Researcher: The target is adenosylcobinamide kinase from Fretibacterium: MHLIIGGRYSGKRAYALTLFPEGVQVLICDLAREQPEAVTEAGLAINLQEAVRTLLRRDTDATEFFTARLERLRHSVLVGDEVGSGVVPVDPFERLWRDETGFLYQMLAREAERVDRVWAGIPTRLKG

The starting nanobody is: QVQLVETGGGLVQPGGSLRLSCTASGFTFSDYAMYWVRQAPGKGLEWLSEISSKGRYISYADSVKGRFTISRDNAKNTLYLQMNSLQPDDTAVYFCAKLKAGYTDLNPEGFYWGQGTQVTVSS

This is the structural model for those sequences.
């Protein structure tokens, strides 16, 4: 499993696409528009932080959801926005979402073979 | 067909209380977060409150926090809004709303809407 994180508009999606061989058809799951269950049906999943929103709204623990699927995700590329900048949101749901996304990313980073952070289009290897 | 029907609006004096209800059909109510939104005369939409599918997580807009209470009864497919300490600025059409499957942002195009119920707070 390969985890890619970075800010909005950091170029992390474009970077993720370069990891796939030319001529290979890559199924892309957009977790801002698809149910979280679809994450195991695609080689590339984007908007990982949005699956956390959906799961919280269903009263489902996001870290448990992904932990149960780790075997099926072992060859996947997962792309998500960095959350948890220094300003704590006033809205309790947004605070919960930032915290739960952070916990999910910690678990995924422990289980991933490779972790990259993308800033201003420049990937930095954090693990692997 | 997704249907959301709001009831319980009316005329109330400042400082008064109302309880709004929203009866839902056409989807598995207990699987979805639900929302209350209002529109004051000549104004845009104001998101008021969210409740998760089982009620474990609830949020409120600052304008109503401490005065309004969202709740749900999943056995009756009904969403509620208890409104206390009503003021003239609370005069609006009140809508319940359901986010469409797969949407995560709170844009109006991503919601199913009820027809709304009028609340008027008159001094």
């Amino acid at each position: 499993m390969h985890l890619i994180i970075g800010g909005r508009y950091s170029g992390k999606r474009a970077y993720a696409l370069t990891l796939f061989p030319e001529g290979v058809q890559v199924l892309i799951c957009d977790l801002a528009r698809e149910q979280p269950e679809a994450v195991t049906e695609a080689g590339l999943a984007i908007n990982l932080q949005e699956a956390v929103r959906t799961l919280l709204r269903r009263d489902t623990d996001a870290t448990e959801f992904f932990t149960a699927r780790l075997e099926r995700l072992r060859h996947s590329v997962l792309v998500g926005d960095e959350v948890g900048s220094g300003v704590v949101p006033v809205d309790p749901f947004e605070r919960l979402w930032r915290d739960e996304t952070g916990f999910l990313y910690q678990m995924l980073a422990r289980e991933a073979e490779r972790v990259d952070r993308v800033w201003a289009g420049i990937p930095t290897r954090l693990k692997g | 067909q997704v249907q959301l029907v709001e009831t319980g609006g009316g005329l109330v004096q400042p400082g008064g209380s109302l309880r709004l209800s929203c009866t839902a059909s056409g989807f598995t109510f207990s699987d979805y977060a639900m929302y209350w939104v209002r529109q004051a005369p000549g104004k845009g939409l104001e998101w008021l409150s969210e409740i998760s599918s089982k009620g474990r997580y609830i949020s409120y807009a600052d304008s109503v926090k401490g005065r309004f209470t969202i709740s749900r009864d999943n056995a009756k497919n009904t969403l509620y809004l208890q409104m206390n300490s009503l003021q003239p600025d609370d005069t609006a059409v009140y809508f319940c709303a359901k986010l469409k499957a797969g949407y995560t942002d709170l844009n109006p195009e991503g919601f199913y809407w009820g027809q709304g119920t009028q609340v008027t707070v008159s001094s």

Modeller: All structures and binding outcomes here are computer predictions, not measurements.

Researcher: Numbering each chain sequentially, what does Tyr103Pro in the binder's CDR3 loop do?

Modeller: The starting design has no reliable placement on the target, so Tyr103's partners are unknown. The swap is predicted to destabilize the complex, and the start remains our reference, the best design so far. The variant's placement is also uncertain, leaving the loss unexplained.

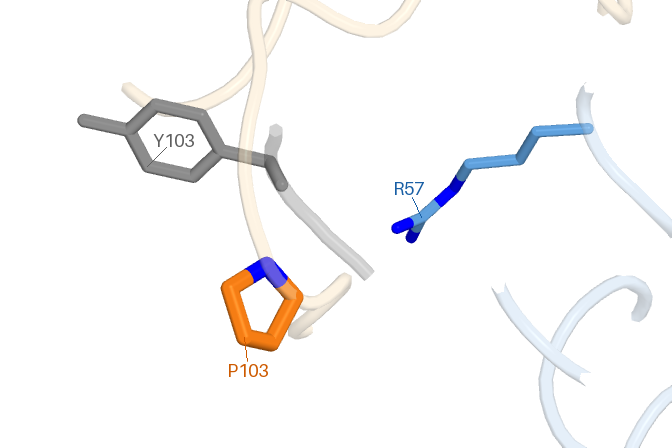
Tyr103Pro near target Arg57, with the old binder laid onto the new pose, the old side chain gray, the new one orange and target residues blue. Only one of the repeated predictions is pictured each time, with dashes for its possible hydrogen bonds; the description keeps to bonds found in a majority of the models.

Researcher: And Gly102Ser, next door?

Modeller: Gly102 has no assignable contacts either. Serine is predicted to destabilize the complex. It restricts the backbone more than glycine, but with the pose still unsettled, that is only a possible cause.

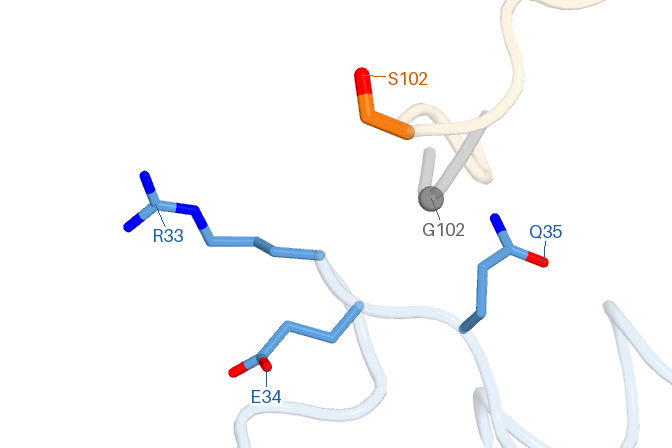
Gly102Ser with target Arg33, Glu34 and Gln35.

Researcher: What about Ser52Met in CDR2?

Modeller: This trades a small polar residue with unknown partners for a long hydrophobic one. The prediction is a less stable complex, with no trustworthy contacts to say why.

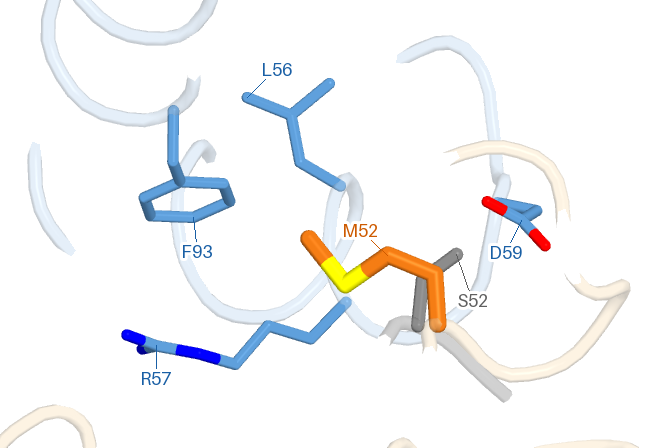
Ser52Met with target Leu56, Arg57, Asp59 and Phe93.

Researcher: Suppose Tyr35Gln in CDR1 comes with Asp105Pro in CDR3?

Modeller: Neither original residue can be placed against the target. Together the swaps are predicted to destabilize the complex. The pose stays uncertain, and their effects cannot be separated.

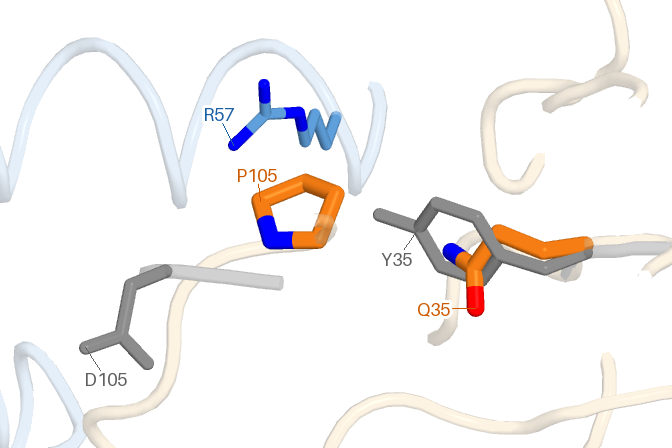
Tyr35Gln and Asp105Pro with target Arg57, the old binder laid onto the new pose.

Researcher: How does Thr104His in CDR3 fare?

Modeller: What Thr104 touches is unresolved. Histidine is predicted to destabilize the complex. Its ring may be too bulky, though no dependable structure supports that.

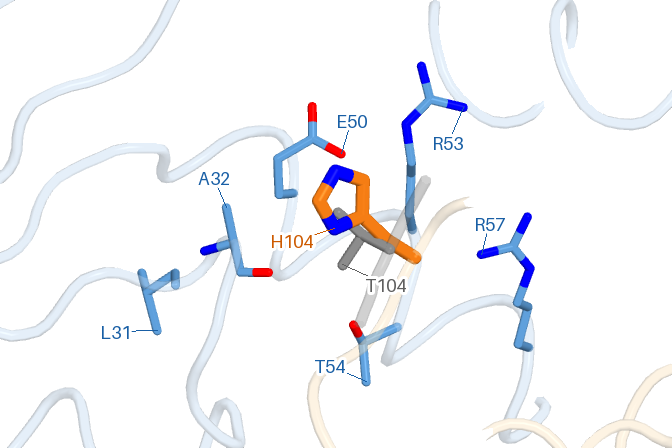
Thr104His with target Ala32, Glu50, Arg57 and their neighbours.

Researcher: And Gly55Val in CDR2?

Modeller: Gly55's partners are likewise unknown. Destabilization is predicted, and the pose remains unclear. Branched valine might resist a turn that glycine allows.

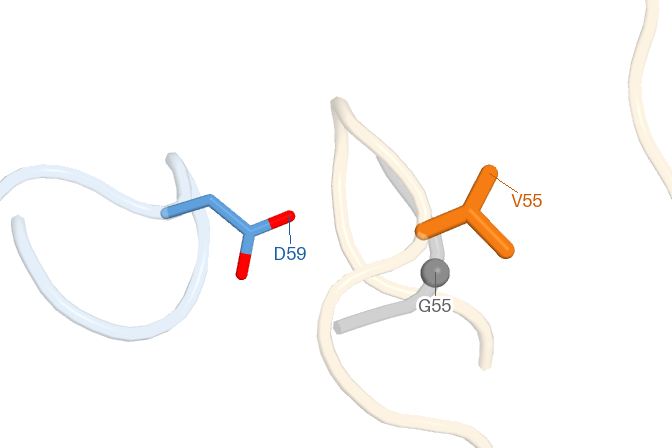
Gly55Val with target Asp59.

Researcher: What happens with Leu99Glu in CDR3?

Modeller: A negative charge replaces a hydrophobic residue whose contacts are undefined. This is predicted to destabilize the complex, so the start is still the reference. No reliable interface emerges to explain it.

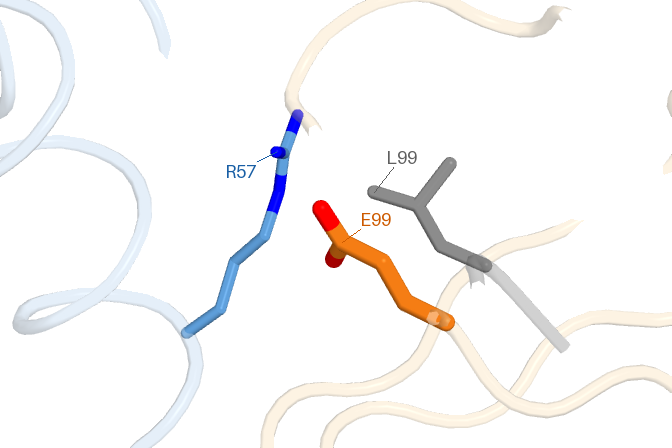
Leu99Glu with target Arg57.

Researcher: What about Ser53Ala in CDR2?

Modeller: Ser53, also without known partners, loses its hydroxyl. The swap is predicted to stabilize the complex, and this variant becomes the reference. The binder now has a defined pose: Ala53 forms a backbone-to-backbone hydrogen bond with target Arg57 and rests against target Arg58. A methyl group may suit this close approach better than a hydroxyl that must shed water.

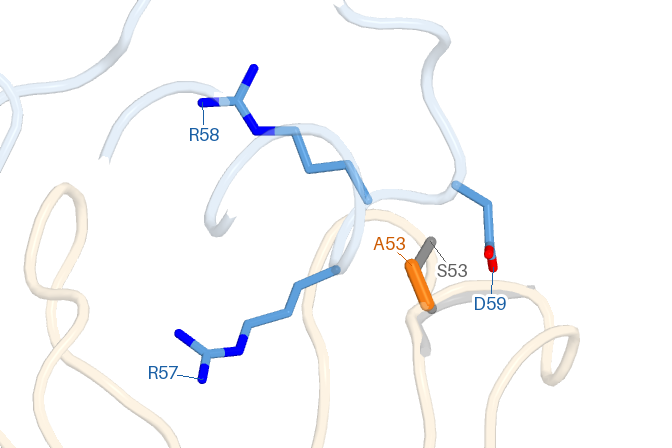
Ser53Ala with target Arg57, Arg58 and Asp59.

Researcher: Keeping Ala53, what does Tyr57Thr do in the same loop?

Modeller: Binder Tyr57 lies against target Asp59 and Leu96. Threonine is predicted to stabilize the complex and joins the reference. It meets Pro92, Phe93 and Leu96, a hydrophobic patch on a target helix. Binder Glu50, Ser52 and Ser59 also gain contact with target Phe93, while binder Tyr103 loses its packing against target Arg33. The smaller side chain probably lets this face settle closer to the patch.

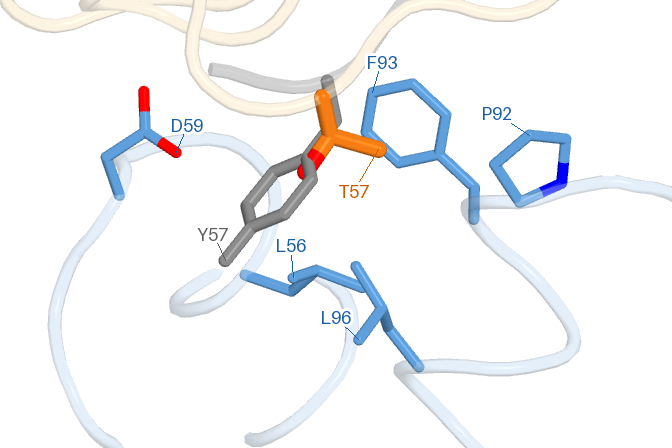
Tyr57Thr with target Leu56, Asp59, Pro92, Phe93 and Leu96.

Researcher: How does Tyr103Pro behave on this reference?

Modeller: Tyr103 now only grazes target Ala32, Arg33 and Arg57. Proline is predicted to destabilize the complex and is dropped. It still brushes target Ala32 and Arg57, but binder Gly102 loses its backbone hydrogen bond to target Arg33. Proline's rigid ring may reshape the loop unfavourably in this setting.

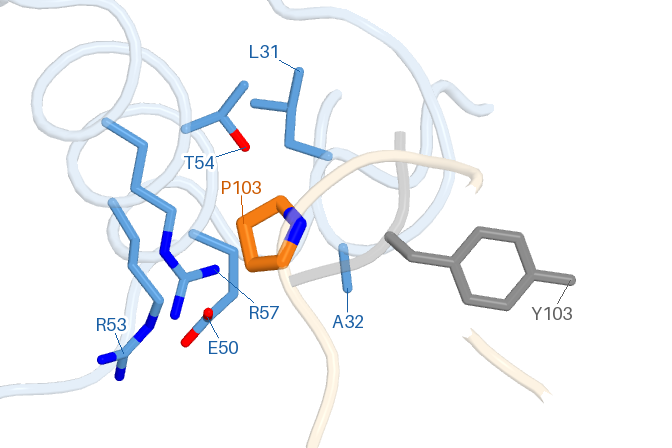
Tyr103Pro with target Ala32, Glu50, Arg57 and nearby residues.

Researcher: And Gly55His with Arg56Asn in CDR2?

Modeller: Both original residues hydrogen-bond through their backbones to Asp59 in a target loop. Binder Arg56 also leans on that aspartate and bonds to its backbone. The pair is predicted to destabilize the complex greatly, and the pose becomes unreliable. Disrupting the turn around the aspartate is a plausible cause, though neither swap can be singled out.

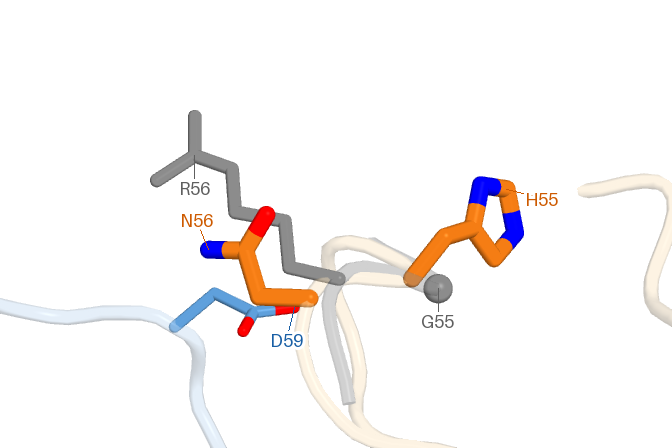
Gly55His and Arg56Asn with target Asp59, the variant laid onto the earlier design's pose.

Researcher: What about Ser59Lys, further along CDR2?

Modeller: Binder Ser59 hydrogen-bonds to target Asp91 and sits against target Pro92 and Phe93. A large destabilization is predicted, with no credible placement left. Although lysine could in principle pair with aspartate, it is probably too long for this spot.

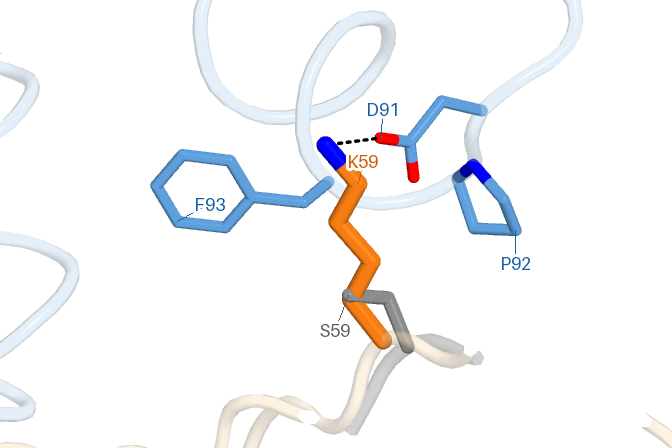
Ser59Lys with target Asp91, Pro92 and Phe93.

Researcher: What if Tyr32Ala in CDR1 accompanies Gly102Phe in CDR3?

Modeller: Tyr32 has no consistent target partner, while Gly102 bonds backbone to backbone with target Arg33. The combination is predicted to destabilize the complex. Phe102 replaces that bond with packing, and binder Leu99 reaches target Arg57. However, binder Thr57 and Ser59 lose touch with target Leu96 and Phe93, respectively. The binder may shift away from the hydrophobic patch, through either swap or both.

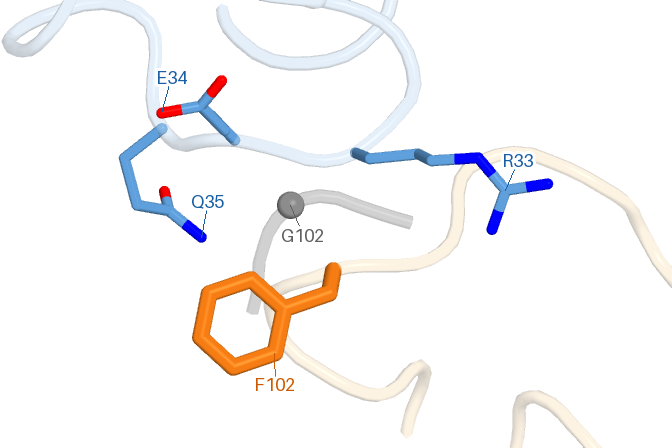
Gly102Phe with target Arg33, Glu34 and Gln35.

Researcher: And Tyr35Asn in CDR1?

Modeller: Tyr35 hydrogen-bonds to target Arg57. Asparagine is predicted to destabilize the complex. It makes no lasting target contact, presumably lacking the reach. Binder Glu50 and Leu99 gain packing against target Arg57, but binder Glu50 and Ser52 leave target Phe93, and binder Arg56 loses its backbone bond to target Asp59.

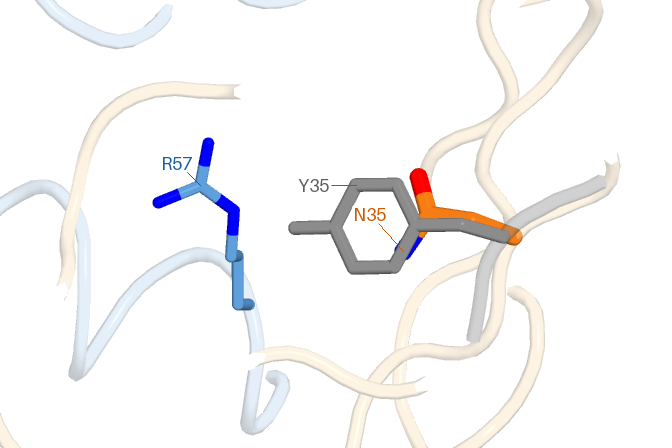
Tyr35Asn with target Arg57.

Researcher: What does Tyr103Pro do together with Gly110Asn, both in CDR3?

Modeller: Tyr103 lightly contacts target Ala32, Arg33 and Arg57, and Gly110 has no regular target partner. This pair is predicted to stabilize the complex greatly, giving a new reference. Pro103 skims target Ala32 and Arg33, and Asn110 makes no persistent contact. Binder Ala53 gains a backbone hydrogen bond to target Asp59, while binder Gly102 loses its bond to target Arg33.

Proline alone is unfavourable on the same reference, so Asn110 makes the difference, either by itself or in cooperation with proline. The contacts hardly explain so large a gain; a change in loop shape is one possibility.

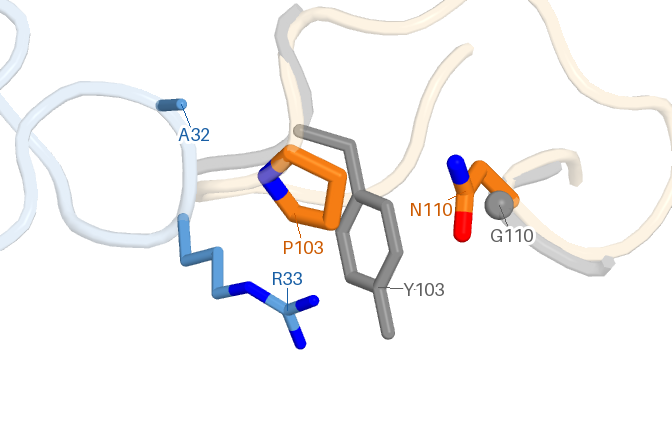
Tyr103Pro and Gly110Asn with target Ala32 and Arg33.

Researcher: With that pair kept, what about Ala101His in CDR3?

Modeller: Ala101 nestles against Gln35 in a target loop. Histidine is predicted to destabilize the complex severely. It keeps that contact and even adds a hydrogen bond to the glutamine, so the contacts do not account for the loss. Its bulk might strain the loop.

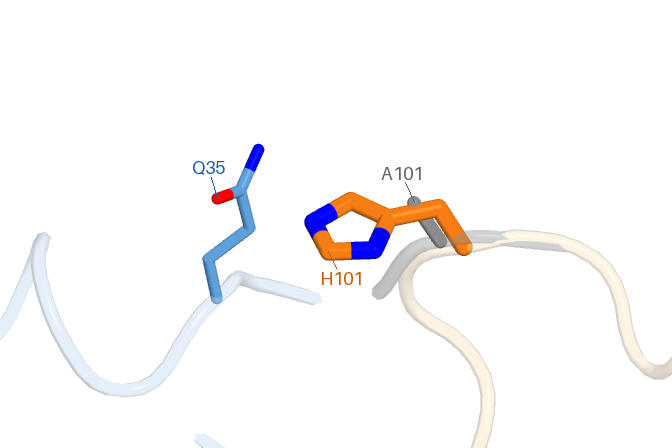
Ala101His with target Gln35.

Researcher: Which variant ranks highest overall?

Modeller: The one carrying Ser53Ala, Tyr57Thr, Tyr103Pro and Gly110Asn. Its modelled interface is confident, and its complex is predicted to be far more stable than the starting one.

Its sequence is: QVQLVETGGGLVQPGGSLRLSCTASGFTFSDYAMYWVRQAPGKGLEWLSEISAKGRTISYADSVKGRFTISRDNAKNTLYLQMNSLQPDDTAVYFCAKLKAGPTDLNPENFYWGQGTQVTVSS

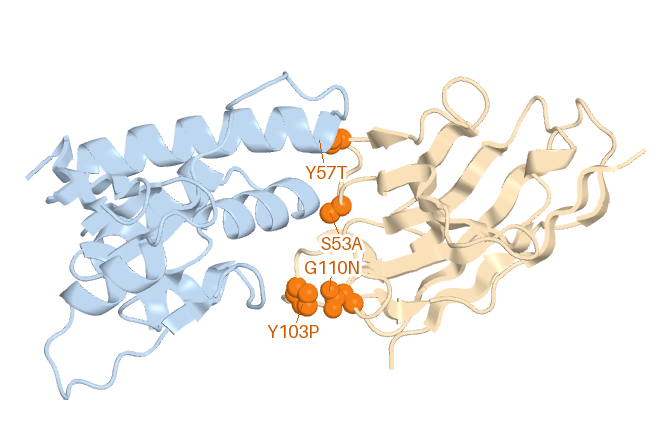
The whole final complex, with the target pale blue, the binder pale orange and side chains that differ from the start as orange spheres.

Researcher: What does this target want from a binder?

Modeller: The predictions favour a compact CDR2 around target Asp59, which receives hydrogen bonds from binder Ser52 and the backbones of residues 53 to 56. Alanine suits position 53, and Gly55 and Arg56 are best retained as a pair. Short side chains, binder Thr57 and Ser59, fit the target's Pro92, Phe93 and Leu96 patch, with the serine bonding to target Asp91.

Target Arg57 is the other hub, met by packing from binder Ala33, a hydrogen bond from the long Tyr35 and a salt bridge from binder Glu50. In CDR3, binder Thr104 bonds to target Ala32, Glu50 and Arg57, while small Ala101 fits against target Gln35.

The predictions discourage lysine at binder position 59, histidine at 101, tyrosine at 57 and a shorter side chain at 35. Among these variants they favour Pro103 only alongside Asn110, so loop swaps are best judged in combination, even where a residue makes no lasting contact with the target.